# Fitting a nanobody to an archaeal ubiquitin-like domain

How does a binder grip a surface made of short strand segments, polar loops and a tail rich in proline and glycine? Prolines and isoleucines offer nonpolar patches, but glycines have no side chain to hold, and polar groups covered by a binder need partners to replace the water they lose.

The target is a ubiquitin-like domain-containing protein from an unclassified Candidatus Micrarchaeota archaeon, and the binder is a 120-residue nanobody. The structures here are models, and all effects on binding are computed estimates that no experiment has tested.

Target sequence: MSEFNIKVTQTTSGKEIILAVEGDYSVSSVLEVLAENLHLKDRFVLATKENKILNPDMTLEEAEIKENQELLLIPDPTGG

Starting nanobody: QVQLQESGGGLVQPGGSLRLSCAASGSISSFDIMGWYRQDPGKGRELVALIYKSGTPEYAGSVKGRFTISRDNAKNTVYLEMSSLKPEDTAVYYCNAIKFPGDTYFEDFWGQGTQVTVSS

This is the structural model for those sequences.
Amino acid sequence: MSEFNIKVTQTTSGKEIILAVEGDYSVSSVLEVLAENLHLKDRFVLATKENKILNPDMTLEEAEIKENQELLLIPDPTGG
Amino acid sequence: QVQLQESGGGLVQPGGSLRLSCAASGSISSFDIMGWYRQDPGKGRELVALIYKSGTPEYAGSVKGRFTISRDNAKNTVYLEMSSLKPEDTAVYYCNAIKFPGDTYFEDFWGQGTQVTVSS
Repeated sequence: MSEFNIKVTQTTSGKEIILAVEGDYSVSSVLEVLAENLHLKDRFVLATKENKILNPDMTLEEAEIKENQELLLIPDPTGG
Repeated sequence: QVQLQESGGGLVQPGGSLRLSCAASGSISSFDIMGWYRQDPGKGRELVALIYKSGTPEYAGSVKGRFTISRDNAKNTVYLEMSSLKPEDTAVYYCNAIKFPGDTYFEDFWGQGTQVTVSS
């Protein structure tokens, strides 16, 4: 498995994070890493620039996430 | 078509107060998350406050204790009460609303912005 970069923008802050990931990582694992890096207290979801929400149970490969993909970290509506 | 319209911006002296309103048209259902962002020229938008459907608010650290967000689901409207205003609060304030109609997509709506200027 080769490592590749993705770019994640936290919509609430405008902060951009570049993560090194692999295709067999789950979306939920990526969310955990982001939560730690950004010190998130609430729940978030990961989505594409086309507003598609990524299923936490899928791998990045299953979600067709590719090198240099731009993703959005947005508040989960069940938060708060 | 959903449209968000901000109002209540203007010029105010330091220490003053303003109340921003954002009314949504074109949608009967309430939004899952509503909020206010602000933007200085040449910079990105930053969160000021958001409010979940549950009524739980979140605030940027720079406005905690001075600003209060609230929503009126019957009017499909979000408010921002701003007090103890400072020159650094000067910005264009944008209303944002997010709807999750299902599990696979979200809808993201933005207003046109209202100018708030805090100057002596």

Numbering runs sequentially along each chain and follows no antibody scheme. Every change is in the nanobody, and each variant is built from and compared with the current lead, initially the starting design.

## CDR2 and the target's tail

Q: Could you tell me whether S to R at position 54 tends to improve or spoil binding?

A: It is predicted to improve it, and the variant becomes the current lead. S54, in CDR2, only grazes the target's G80, and R54 has no steady contact at all, so the contacts leave the gain unexplained.

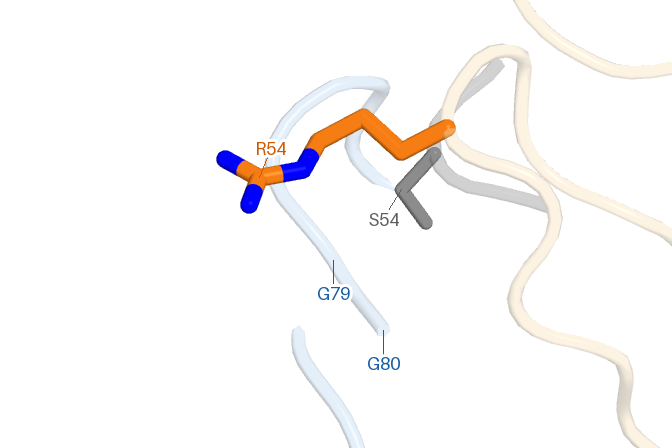
S to R at position 54 beside the target's G79 and G80, with the old side chain gray, the new one orange and target residues blue. Only one of the repeated predictions is pictured each time, with dashes for its possible hydrogen bonds; the text counts only contacts that most of the models share.

Q: I only have budget for variants that improve binding. Does Y to H at position 52 qualify?

A: It doesn't; predicted binding drops sharply. Y52 lies against the target's G79 and G80, whereas H52 reaches only G79, and the nanobody's I33 loses the target's P77. The smaller, more polar ring probably covers the tail less well.

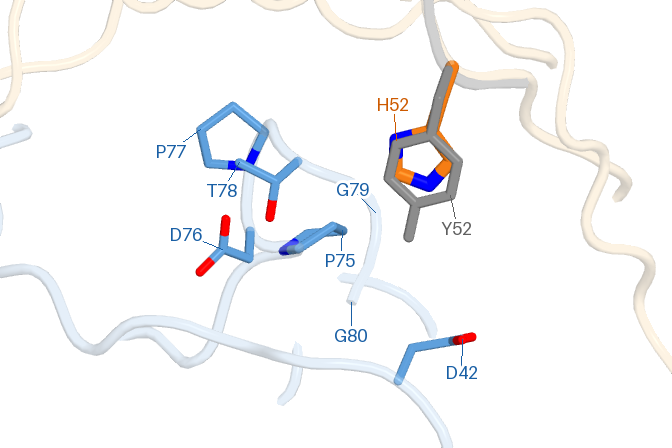
Y to H at position 52, with the target's D42 and tail residues P75 to G80.

## CDR3 and its neighbouring loops

Q: If the current lead acquires T to N at position 104, which way does binding move?

A: Far downward, the model suggests. Both residues form a backbone hydrogen bond with the target's I53. Elsewhere, the nanobody's I98 and W110 gain contact with the target's P75 and T12 respectively, but framework L47 loses its packing and backbone bond with T12. Branched threonine may help hold CDR3 in a shape that seats the whole nanobody.

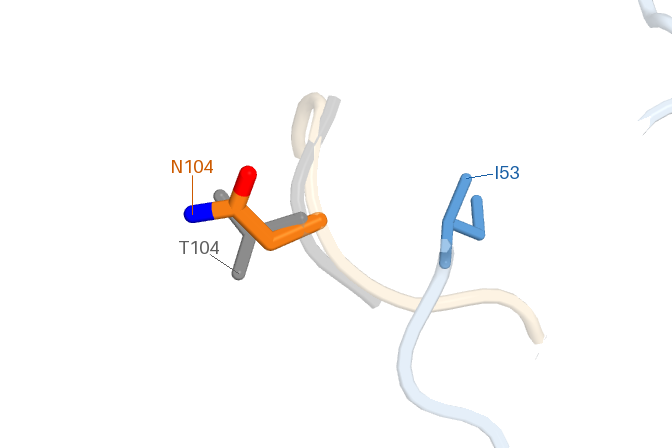
T to N at position 104, beside the target's I53.

Q: Do Y to F at position 52 and Y to E at position 105 together help or harm binding?

A: They are predicted to harm it badly. In the current lead, Y52 covers the target's tail glycines and Y105, in CDR3, rests on its N51 and K52. The variant has no reliable modelled position on the target, so neither change can be singled out.

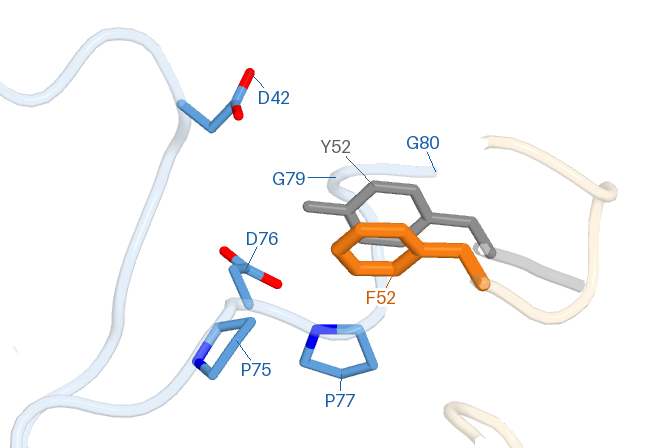
Y to F at position 52, with the target's D42, P75, D76, P77, G79 and G80.

Q: Does T to N at position 104 with Y to E at position 105 make the cut as an improvement?

A: It doesn't; computed binding falls steeply. The current lead uses these residues along the target's N51 to I53, and the variant finds no convincing docking arrangement. N104 already fares badly alone, so this says little about E105.

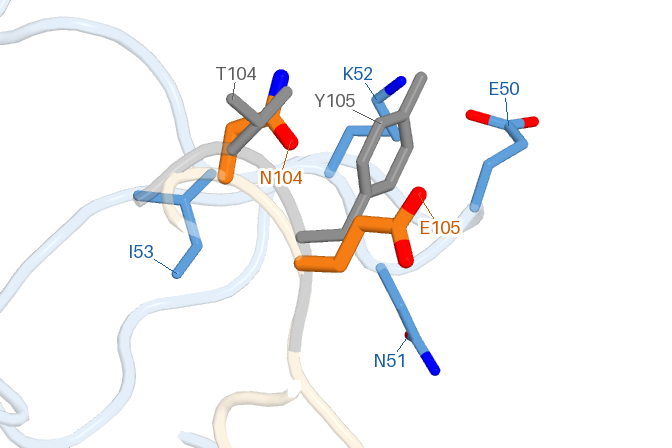
T to N at position 104 and Y to E at position 105, with the target's E50 to I53.

Q: Suppose the current lead takes I to H at position 33, F to V at position 100 and F to N at position 106. Where does binding go?

A: A long way down, by prediction. I33, in CDR1, sits on the target's P75 and P77. F100 covers its I53, I74 and P77, and F106 its A47, N51, I53 and I74. No dependable complex emerges, plausibly because so much nonpolar contact goes at once, though the share of each change is unknown.

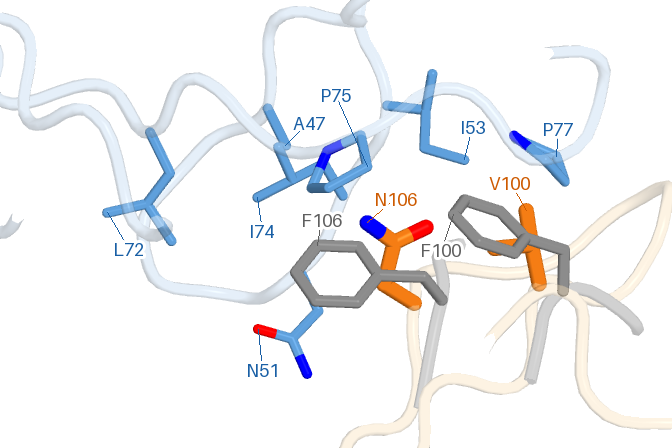
F to V at position 100 and F to N at position 106, with the variant laid onto the earlier design's pose near the target's A47, N51, I53, I74 and P77.

## Around the target's prolines

Q: Would L to Y at position 50 with Y to I at position 105 tend to strengthen or weaken binding?

A: The pair is expected to weaken it greatly. L50, in CDR2, only brushes the target's T12 and P75, while Y50 packs against P75 and hydrogen-bonds to D42. I105, however, merely skims the target's N51 and I53, where tyrosine rests on N51 and K52. Losing that ring or crowding position 50 could each be responsible.

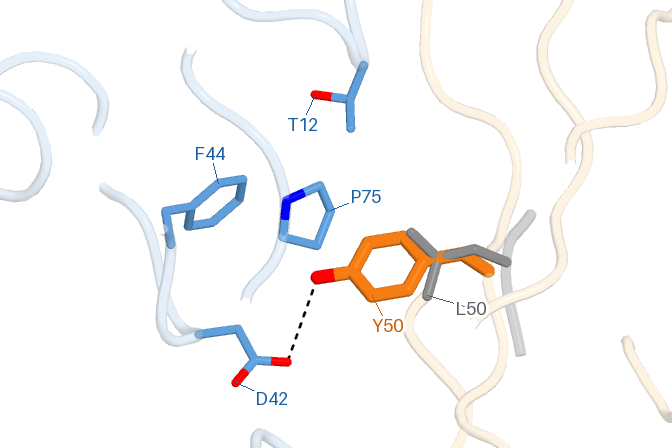
L to Y at position 50, with the target's T12, D42, F44 and P75.

Q: If only gains in binding count, does I to Y at position 98 qualify?

A: It doesn't; modelled binding goes down. I98, in CDR3, has no lasting contact, whereas Y98 lies against the target's I74 and P75 and hydrogen-bonds to T11. The nanobody's R45 and W110 also engage the T11 and T12 loop, but its L47 lets go of T12 and its D32 leaves P77. The new contacts seem to come at the price of shifting the binder.

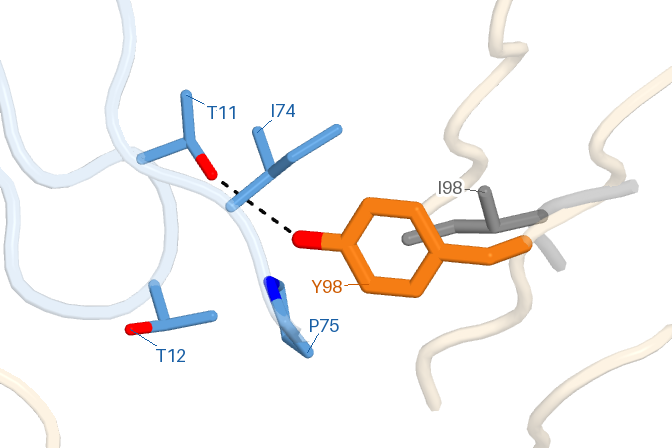
I to Y at position 98, with the target's T11, T12, I74 and P75.

Q: Were the current lead to gain just Y to F at position 52, which direction would binding move?

A: Downward, according to the prediction. F52 covers the target's G79 and G80 as Y52 does, so the contacts do not reveal why removing the hydroxyl costs anything here.

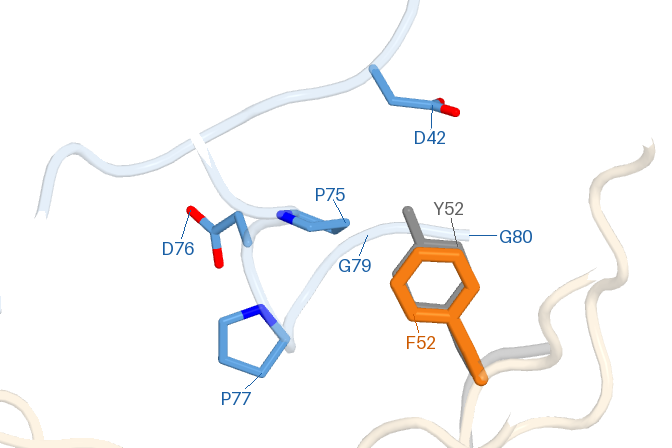
Y to F at position 52, with the target's D42, P75, D76, P77, G79 and G80.

Q: Can you say whether I to S at position 33 tends to improve or spoil binding?

A: It is predicted to spoil it severely. I33 bridges the target's P75 and P77, and with serine the model cannot settle on a bound arrangement. A small polar side chain presumably leaves those proline rings uncovered.

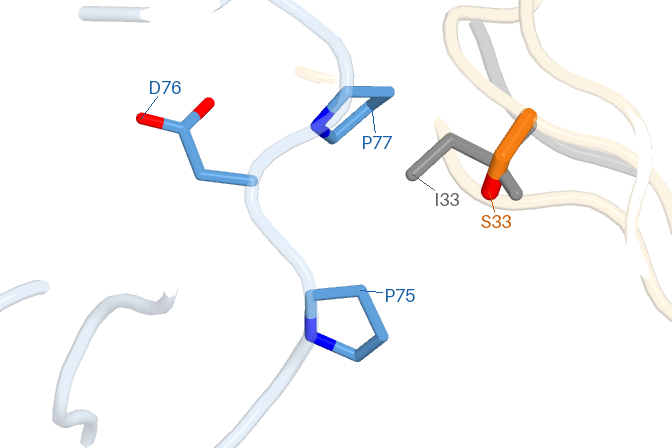
I to S at position 33, with the target's P75, D76 and P77.

## Where CDR2 and CDR3 meet the target

Q: On a budget for improvements only, does the combination of Y to F at position 52, E to K at position 58 and I to Y at position 98 qualify?

A: It qualifies; predicted binding goes up, and this becomes the current lead. E58, in CDR2, puts a negative charge near the target's D42, whereas K58 packs against it and forms a salt bridge. F52 now lies on the target's P77 and G79, and Y98 on I74 and P75 without bonding to T11. The nanobody's L50 settles onto P75, while its D32 leaves P77.

F52 and Y98 each lose alone, so relief of charge repulsion is an attractive explanation. But K58 is never tested by itself, and the changes may depend on one another.

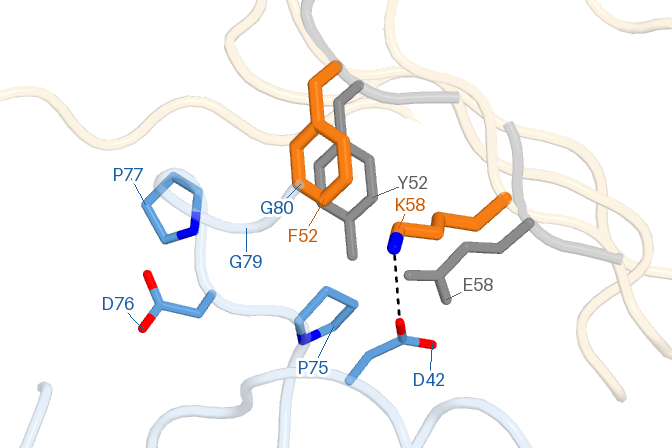
Y to F at position 52 and E to K at position 58, with the target's D42, P75, D76, P77, G79 and G80.

Q: Imagine R to S at position 54 together with G to N at position 102. Which way does binding go?

A: Upward, the model suggests, and both changes pass into the current lead. R54 grazes the target's G79 and G80, and the restored serine only G80. N102, in CDR3, lightly touches the target's I53, where glycine has no steady contact. Such faint contacts do not explain the gain or show which change supplies it.

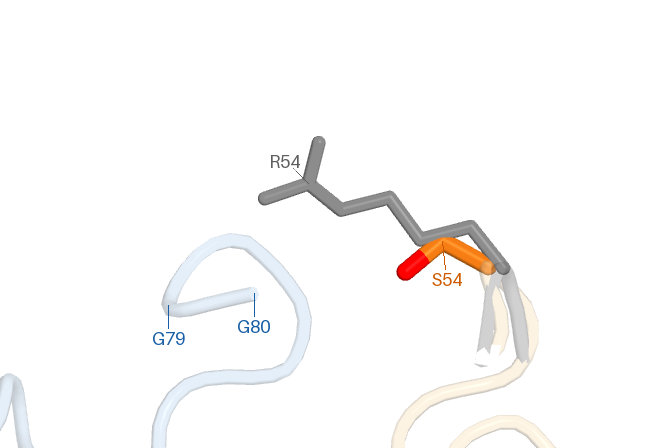
R to S at position 54, beside the target's G79 and G80.

## The aromatic side chains

Q: Does F to I at position 106 tend to improve or spoil binding?

A: It is expected to spoil it badly. I106 keeps the hydrogen bonds to the target's N51 and still meets I53 and I74, but no longer packs against A47 or N51. The nanobody's D108 gains a bond to N51, while F52 and T56 lose the target's G80 and Y98 loses P75. Isoleucine seems too small to fill the space the ring occupies.

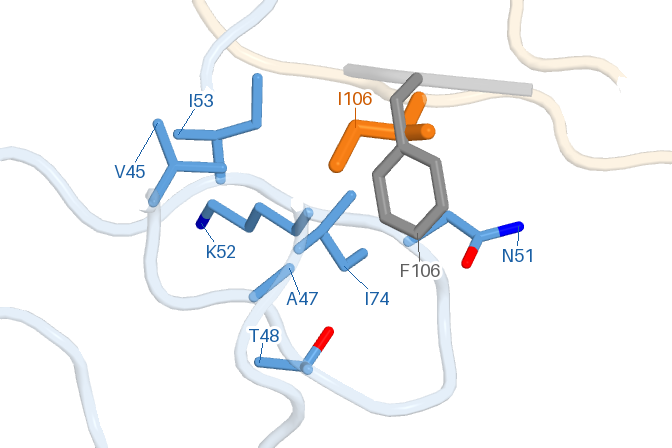
F to I at position 106, with the target's A47, N51, I53, I74 and nearby residues.

Q: Do F to Y at position 52 and F to W at position 106 earn a place among variants that improve binding?

A: They don't; computed binding falls a long way. W106 keeps the contacts of phenylalanine and adds the target's K52 and L72. Y52 holds the tail glycines but loses P77, the nanobody's L50 leaves P75, and Y98 bonds to the target's T11. Broader contact at 106 does not ensure a better design, though tryptophan cannot be blamed separately.

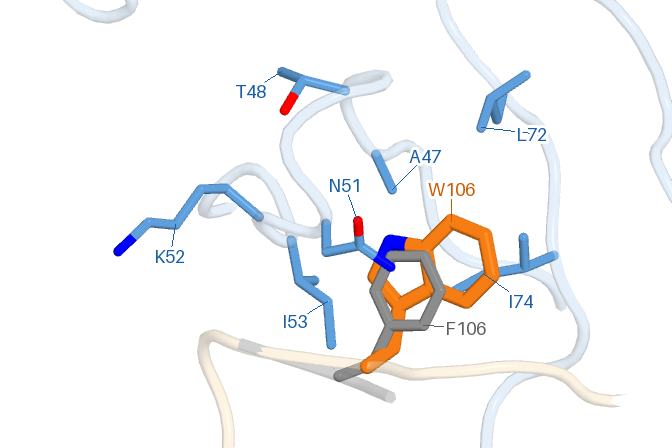
F to W at position 106, with the target's A47, N51, K52, I53, L72 and I74.

Q: If the current lead takes only F to Y at position 52, where does binding head?

A: Steeply downward, by prediction. Y52 keeps the target's P77 and G79 but loses G80. The nanobody's Y98 engages the target's T11 and T12 and its R45 meets S13, while L47 releases T12 and L50 releases P75. Tyrosine is preferred at 52 in the earlier background, so the better ring apparently depends on its surroundings, perhaps on Y98.

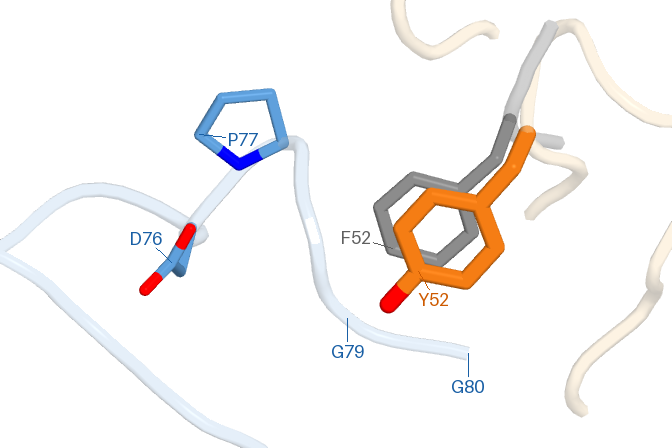
F to Y at position 52, with the target's D76, P77, G79 and G80.

Q: Would you tell me whether N to D at position 102 with Y to E at position 105 helps or harms binding?

A: The pair is predicted to harm it greatly. D102 brushes the target's I53 as N102 does, and E105 trades tyrosine's packing on the target's N51 for a salt bridge with K52. An exposed ion pair may be a poor replacement for the ring, or added negative charge may be unwelcome near the target's E50.

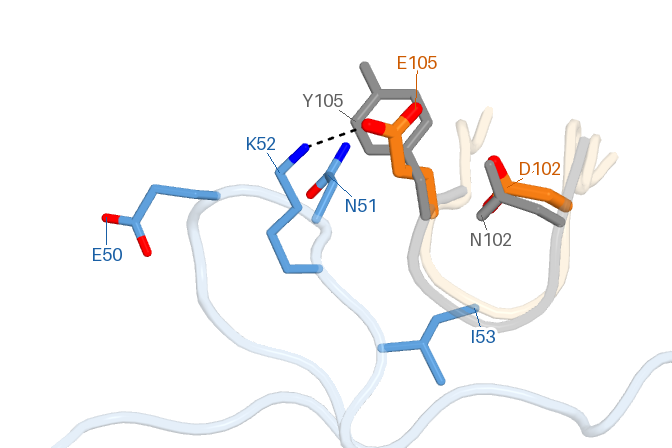
N to D at position 102 and Y to E at position 105, with the target's E50 to I53.

## What this target wants

The best design carries F52, K58, Y98 and N102, with position 54 back at serine. It has a confidently modelled interface and is predicted to bind far better than the starting design.

Final nanobody: QVQLQESGGGLVQPGGSLRLSCAASGSISSFDIMGWYRQDPGKGRELVALIFKSGTPKYAGSVKGRFTISRDNAKNTVYLEMSSLKPEDTAVYYCNAYKFPNDTYFEDFWGQGTQVTVSS

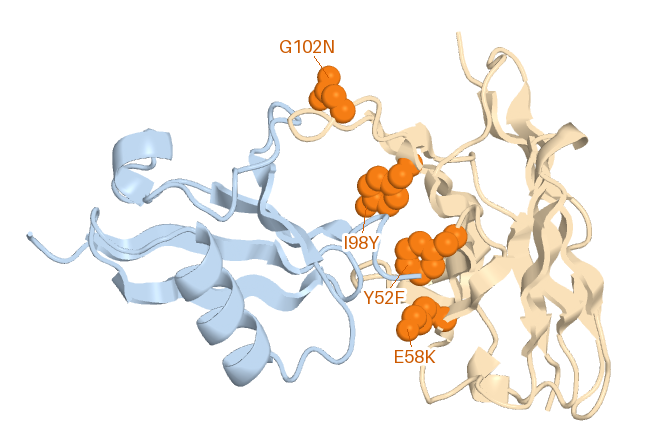
The whole final complex, with the target pale blue, the nanobody pale orange and side chains that differ from the start as orange spheres.

The predictions favor nonpolar cover for the target's I53, I74, P75 and P77, supplied by the nanobody's I33, F100 and F106 with help from L50 and Y98. They favor phenylalanine at 52 over the tail when it accompanies Y98 and a positive K58 facing the target's D42. They also favor keeping threonine at 104 and the backbone bonds from CDR3 to the target's N51 and I53, along with framework L47's hold on T12, which several weaker variants lose.

The models disfavor serine at 33, histidine at 52, asparagine at 104 and isoleucine at 106. Every variant that replaces Y105 fares badly, although each carries another change too. Above all, the predictions argue against adding a hydrogen bond or salt bridge at the expense of existing packing.